The target is ArsD, the arsenical resistance operon trans-acting repressor, from a Bacteroidota bacterium.

Target sequence: MKLELFEPSLCCDSGVCGPEPDKVLIDLQNTIQLLKKAGVETKRYAINQAPLVFVQNVVVRDFIKANGPGKLPLAVLDNKIIKTGDYPTVDELKALIPELNE

Starting binder sequence: GIEEFIEFFRELKEYVIENPDDDVIDLAEEIIEEIARSAIARYRRRRNNRRAKREVRKIIRYVIEFKDLLKDLRLRRR

Predicted starting complex, target first:
Amino acid sequence: MKLELFEPSLCCDSGVCGPEPDKVLIDLQNTIQLLKKAGVETKRYAINQAPLVFVQNVVVRDFIKANGPGKLPLAVLDNKIIKTGDYPTVDELKALIPELNE
Amino acid sequence: GIEEFIEFFRELKEYVIENPDDDVIDLAEEIIEEIARSAIARYRRRRNNRRAKREVRKIIRYVIEFKDLLKDLRLRRR
């Protein structure tokens, strides 16, 4: 089971912009750790850091063709889109991944 | 950094040359335009940084050259 996150260009190299760390990134990191503990492989791809992956993935390519890159991030679980325009929450993932509830 | 960006451009360029379908070309152009917008936004936040200004100019030059290649590939497909 593999979760892939196709992300927009971040406004800075580290993903931290300005004096306040992005709470979304902190929450995402915690979510990724939970996924790893449940045996779910997790990958993150920013469009300005891994553009080839976006071009090679048919699901991602079709999504961007229909909606544009402004509708990122895109969450893909086992080649199926589960969330668009925002990151999935822990509760959303628990509904889709029974192992997270154990 | 700028060295990783140049490598990503080279890899994307090679893939598009080897796979010159209209869908691949169109997406590559969308990606390159997004990268250019991101680079310009970084420059605006660091406008008094000479290195950041030089890096953005180089990125834009690569984007322009890449778009010219995509245009040529589209013409050859027609």

All structures and binding effects here are computed rather than measured, so they may be mistaken.

What does L27Y do in the binder's second helix? The starting design cannot be placed reliably on the target, so L27 has no known partners. The mutant is inferior by the score. Its placement is just as uncertain, leaving no contacts to explain the result, and the starting design remains the incumbent.

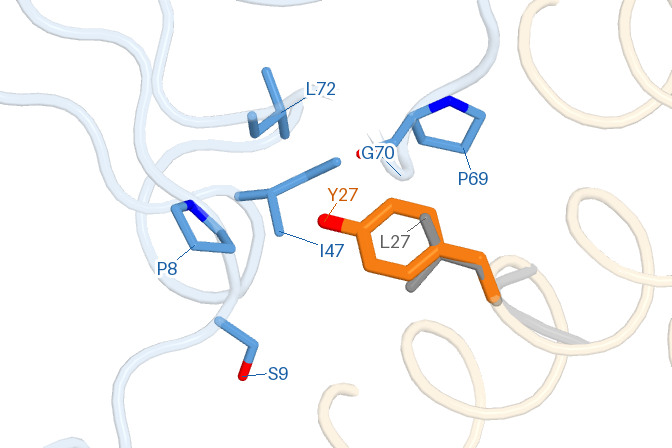
L27Y near target residues S9, I47 and P69, with the old binder laid onto the new pose, the old side chain in gray, the new one in orange and the target's residues in blue. Only one of the repeated predictions is pictured each time, with dashes for its possible hydrogen bonds; the text goes by what most predictions agree on, which may be fewer bonds.

How does the pair E11K and R45H fare? These binder residues lie in the first and second helices, and neither has an established contact. Predicted affinity is about the same. K11 rests against the target's L52, while H45 finds no lasting partner, and the pair is not kept.

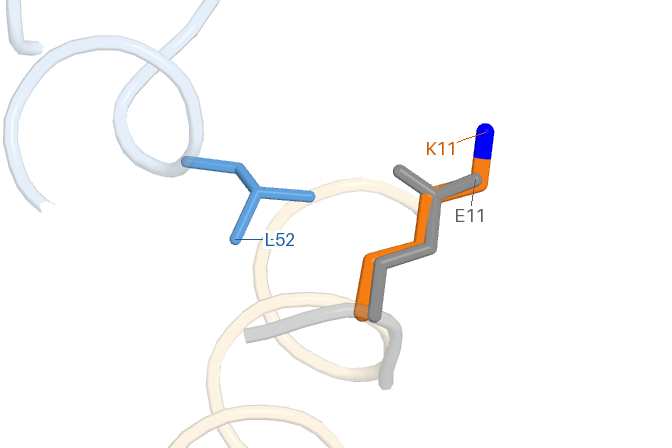
E11K beside the target's L52.

What if the binder's E11, still without known partners, becomes hydrophobic through E11L? The score is level with the incumbent's. The binder's position remains unresolved, which suggests that extra nonpolar surface here is not enough to anchor it.

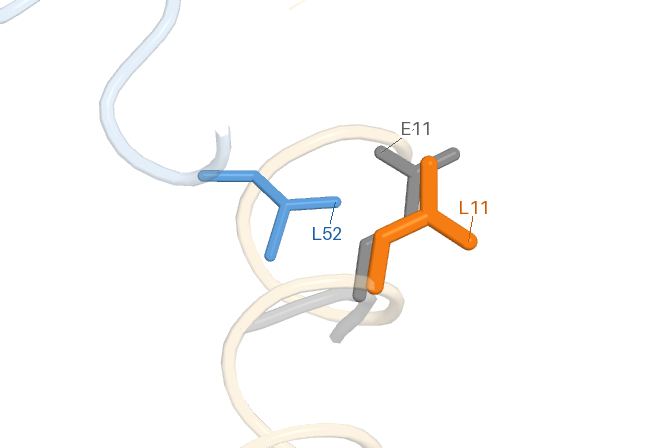
E11L with the target's L52.

What comes of L27F, which puts a ring in place of the binder's leucine? Again the old residue has no reliable contacts to compare. There is no appreciable predicted change, and the binder still has no settled position. Neither aromatic residue tried here has helped.

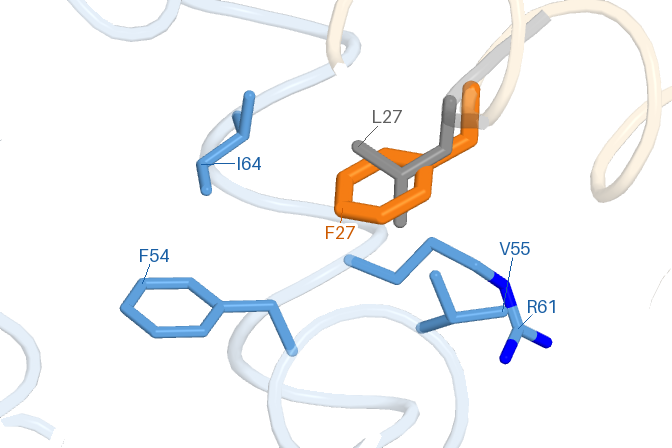
L27F near target residues F54, V55, R61 and I64.

What happens with F8N, in the binder's first helix? F8 is a large hydrophobic residue with no defined place on the target. Predicted affinity increases greatly, and this design becomes the incumbent. The binder now docks in a defined way, with N8 hydrogen bonding to the backbone of the target's N48 and lying against its Q49 and P51. An exposed loop backbone offers polar groups that an amide can pair with and a phenyl ring cannot, which probably helps fix the binder in place.

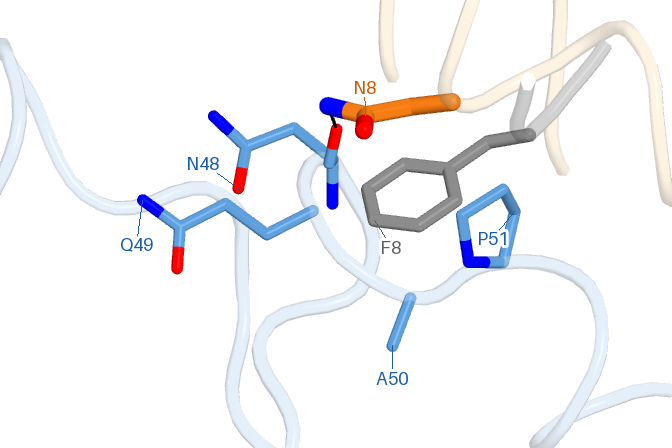
F8N with target residues N48, Q49, A50 and P51.

How does the design respond to E30D? In the binder's second helix, E30 leans on the target's P69. Predicted affinity holds steady. The shorter aspartate keeps both the charge and the contact, so the exact length seems unimportant, and E30 stays.

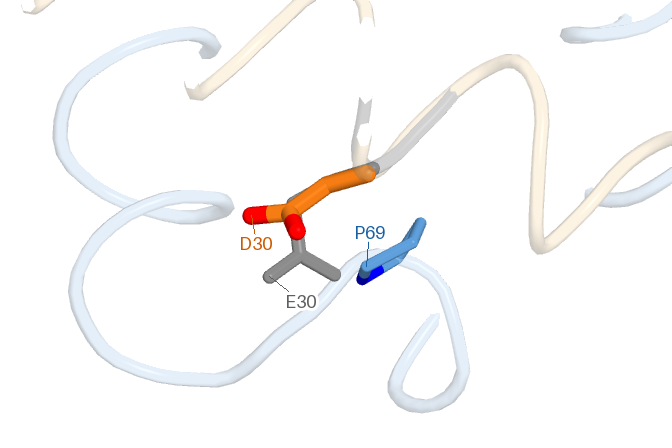
E30D next to the target's P69.

What is the effect of Y15H? From the first helix, the binder's Y15 covers the target's L52, V55 and Q56. The two designs are comparable by the score. H15 reaches only L52, so a smaller ring appears tolerable despite its narrower footprint. The incumbent keeps its tyrosine.

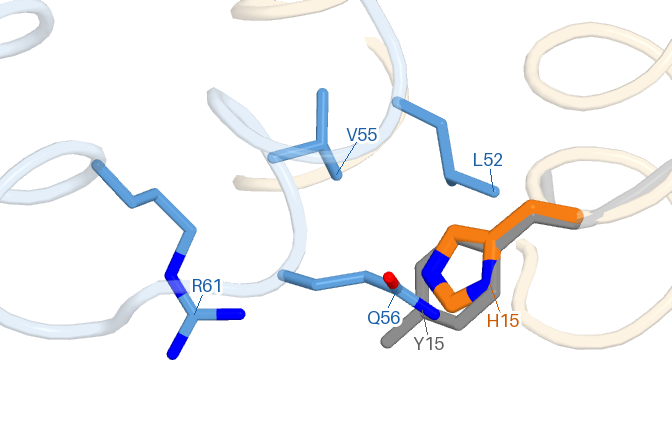
Y15H with target residues L52, V55, Q56 and R61.

Where does I35Y leave the design? The binder's I35, in the second helix, sits against the target's I47 and N48. The result is neither a predicted gain nor a predicted loss. Y35 has no persistent contact, and the binder's E34 leaves the target's P69. Meanwhile, the binder's V24 and I31 meet the target's R61 and P51, respectively, and its D23 nears the target's like-charged D62. These shifts may cancel out, and the mutation is dropped.

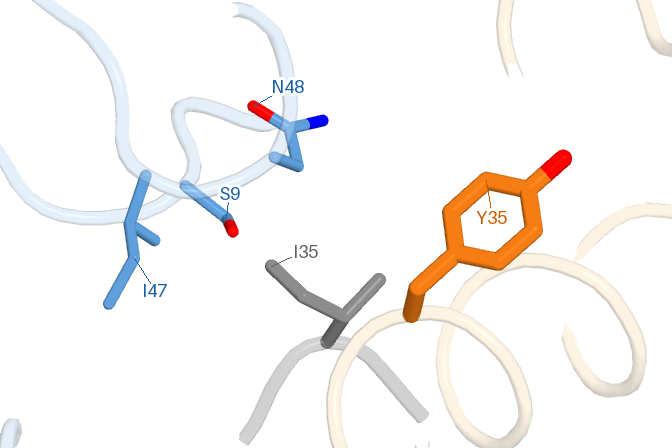
I35Y near target residues S9, I47 and N48.

What about R37K, which exchanges one positive side chain for another in the second helix? The binder's R37 only grazes the target's P69. Predicted affinity is essentially unchanged. K37 makes no regular contact, but there was probably little to lose, and the incumbent stands.

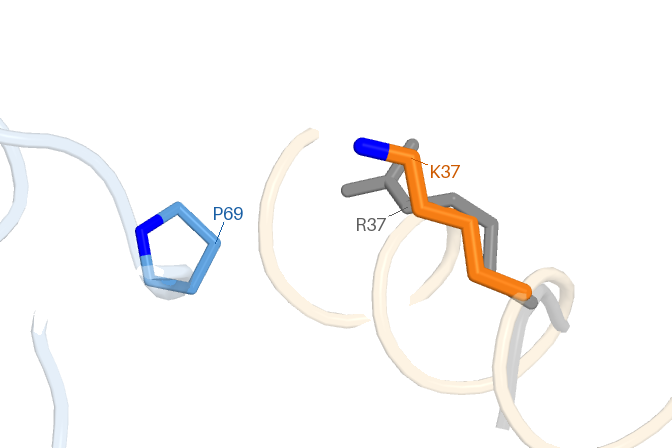
R37K with the target's P69.

What do I35L and R50A do together? The binder's I35 touches the target's I47 and N48, while its R50, in the third helix, has no stable partner. The score stays about where it was. L35 retains only N48, and A50 is also out of contact. Position 35 seems forgiving, though neither mutation is carried forward.

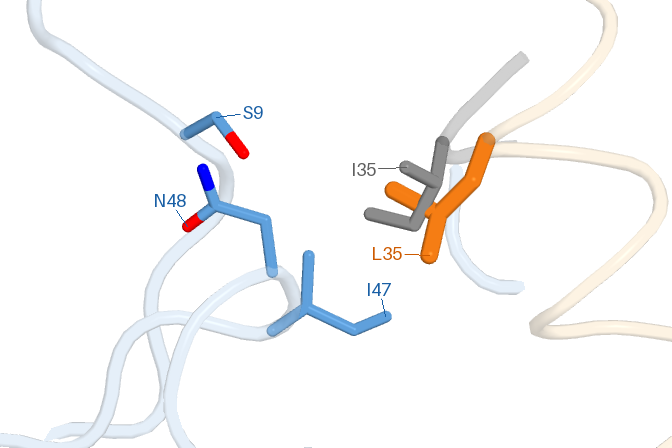
I35L with target residues S9, I47 and N48.

How does L27A turn out? With the binder docked, its L27 lies against the target's V55, R61 and I64. The mutant is superior by the score and takes over as the incumbent. A27 touches only the target's R61, but nearby the binder's V24 now reaches R61 too, and its D26 reaches the target's K65. The binder's D23 also approaches the target's D62, a possible repulsion, and its I35 loses the target's I47.

A small side chain may let this end of the second helix settle closer. That would fit the lack of benefit from tyrosine and phenylalanine, although both were tried before the binder had a defined position.

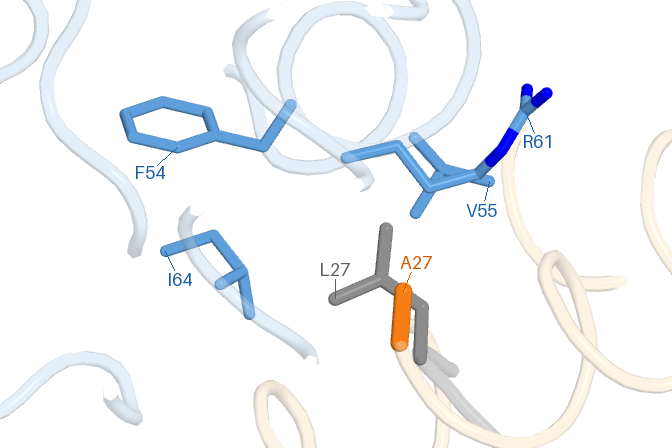
L27A with target residues F54, V55, R61 and I64.

What follows from combining A28I and R42E in the second helix? The binder's A28 just brushes the target's V55, and its R42 forms a salt bridge with the target's D13. The pair brings a predicted gain, and both mutations enter the incumbent. I28 now presses against V55, whereas E42 gives up the salt bridge and only skims the target's C12. The binder's I31 picks up the target's F54 and I64, and its N8 moves from the target's Q49 to P51. The binder's F9 and L12 lose the target's P51 and V55, respectively.

Fuller hydrophobic packing may outweigh the lost salt bridge, but neither mutation is tested alone, so neither can take the credit.

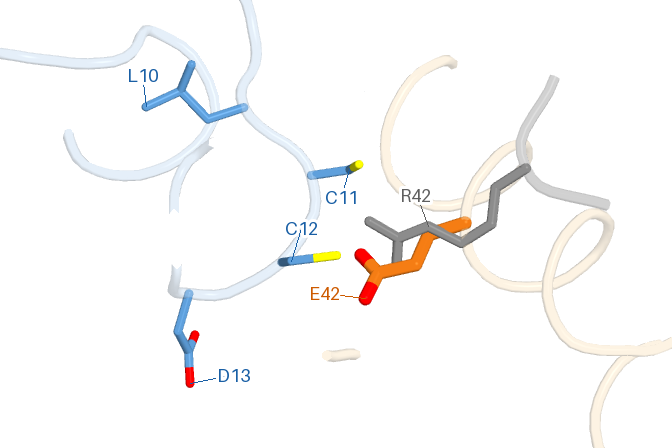
R42E beside target residues L10, C11, C12 and D13.

What results from V24I with R77L? The binder's V24 rests on the target's R61, and its R77, in the third helix, has no sustained contact. Predicted affinity shows no real change. I24 keeps the same partner and L77 gains none, so the interface seems indifferent to the pair, which is left behind.

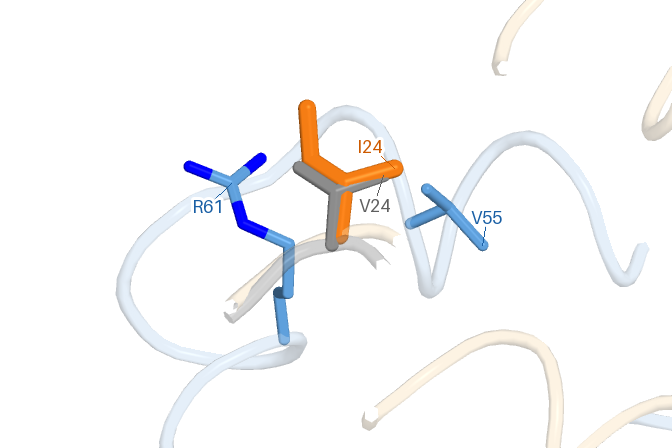
V24I with target residues V55 and R61.

How does an acidic side chain fare in Y15E? The binder's Y15 still spans the target's L52, V55 and Q56. Predicted affinity decreases, and the incumbent is retained. E15 touches only L52, and farther away the binder's S38 loses its hydrogen bond to the target's N48. A flexible, charged side chain is probably a poor cover for this largely nonpolar patch.

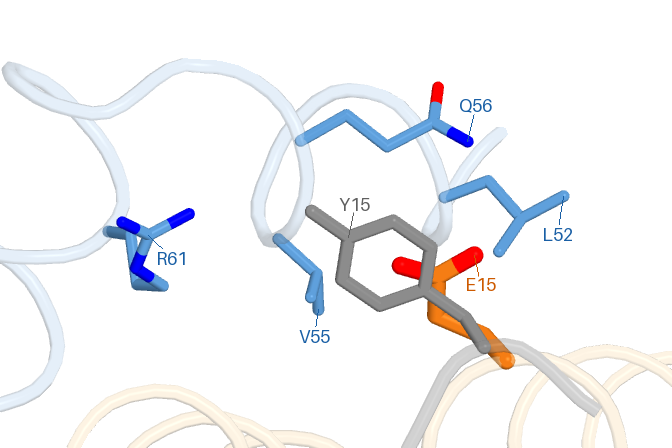
Y15E with target residues L52, V55, Q56 and R61.

What does the neutral amide of Y15Q do at the same site? It replaces the same binder tyrosine lying across the target's L52, V55 and Q56. This round gives a large predicted loss, so Y15 stays. Q15 keeps only L52, and the binder's I28 comes away from the target's V55. The binder's N8 shifts from the target's P51 to Q49, and its F9 regains P51. Among like charges, the binder's E4 nears the target's D13 as its D23 leaves the target's D62.

Charge alone cannot account for the results at position 15. Histidine, tolerated in an earlier incumbent, also touched only L52, so the ring itself may be what matters. The contacts do not clearly explain why glutamine fares worse than glutamate.

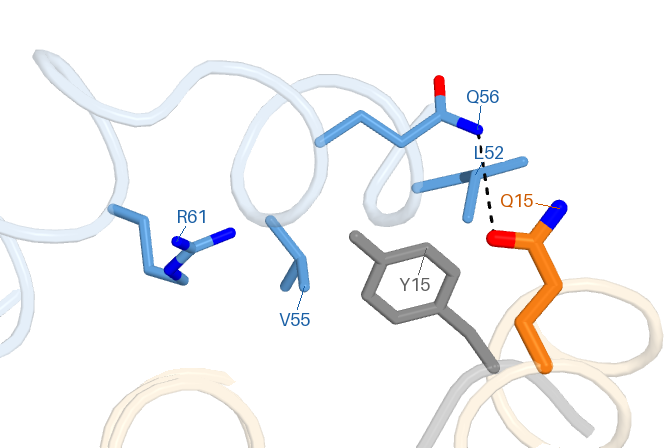
Y15Q with target residues L52, V55, Q56 and R61.

What does L12F do in the first helix? The binder's L12 nestles against the target's P51 and L52. The mutant is far inferior by the score and is not kept. F12 holds both contacts and adds the target's V55, but the binder's N8 loses its hydrogen bond to the backbone of the target's N48. The bulkier ring may displace the helix enough to break that bond, at a cost the added contact does not repay.

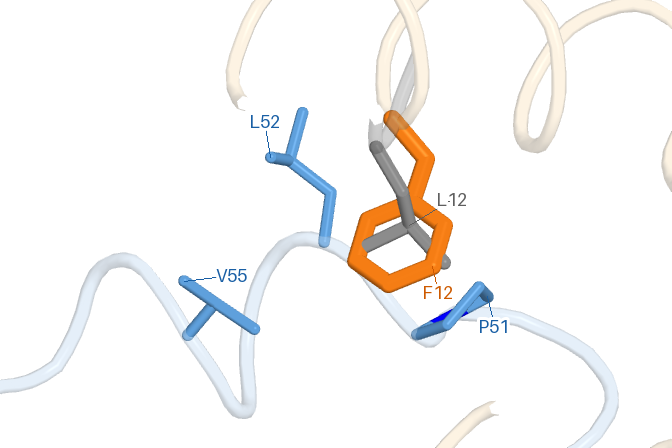
L12F with target residues P51, L52 and V55.

Which design comes out on top? It carries F8N, L27A, A28I and R42E, is far superior to the start by the score, and has a confidently predicted interface.

Final binder sequence: GIEEFIENFRELKEYVIENPDDDVIDAIEEIIEEIARSAIAEYRRRRNNRRAKREVRKIIRYVIEFKDLLKDLRLRRR

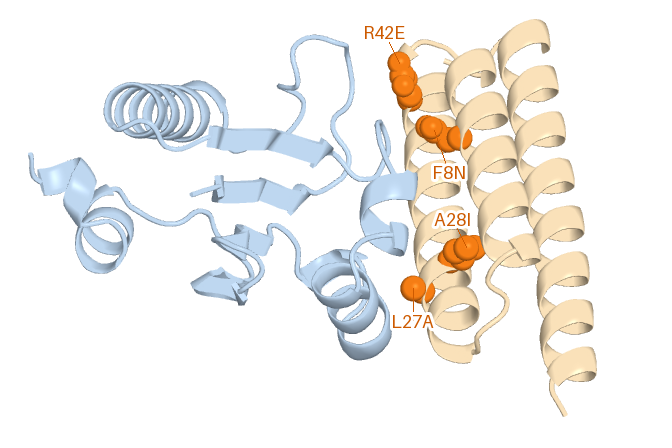
The whole final complex, with the target in pale blue, the binder in pale orange and the side chains that differ from the start as orange spheres.

So what does this target want from a binder? On the first helix, the predictions favor a small amide at position 8 that can hydrogen bond to the backbone of the target's N48. They favor leucine at 12 against the target's P51 and L52, and a ring at 15, where tyrosine covers the target's L52, V55 and Q56.

On the second helix, they favor a small residue at 27, facing the target's R61, alongside branched hydrophobic residues. The binder's I28, adopted together with E42, meets the target's V55, and its I31 meets the target's I47, F54 and I64. Its I35 touches the target's N48 and P51, but appears replaceable. Around this core, the binder's E34 and S38 hydrogen bond to the target's S9 and N48, respectively. The binder's V24 and D26 rest on the target's R61 and K65, and its D23 forms a salt bridge with R61 despite lying near the target's D62. The individual worth of these polar contacts is untested.

The predictions argue against phenylalanine at binder positions 8 and 12, bulk at 27, and glutamate or glutamine at 15. Conservative swaps at 24, 30 and 37 make little difference. Overall, they favor side chains that fit closely while preserving the hydrogen bonds to the target's N48, even where a larger one would touch more of the target.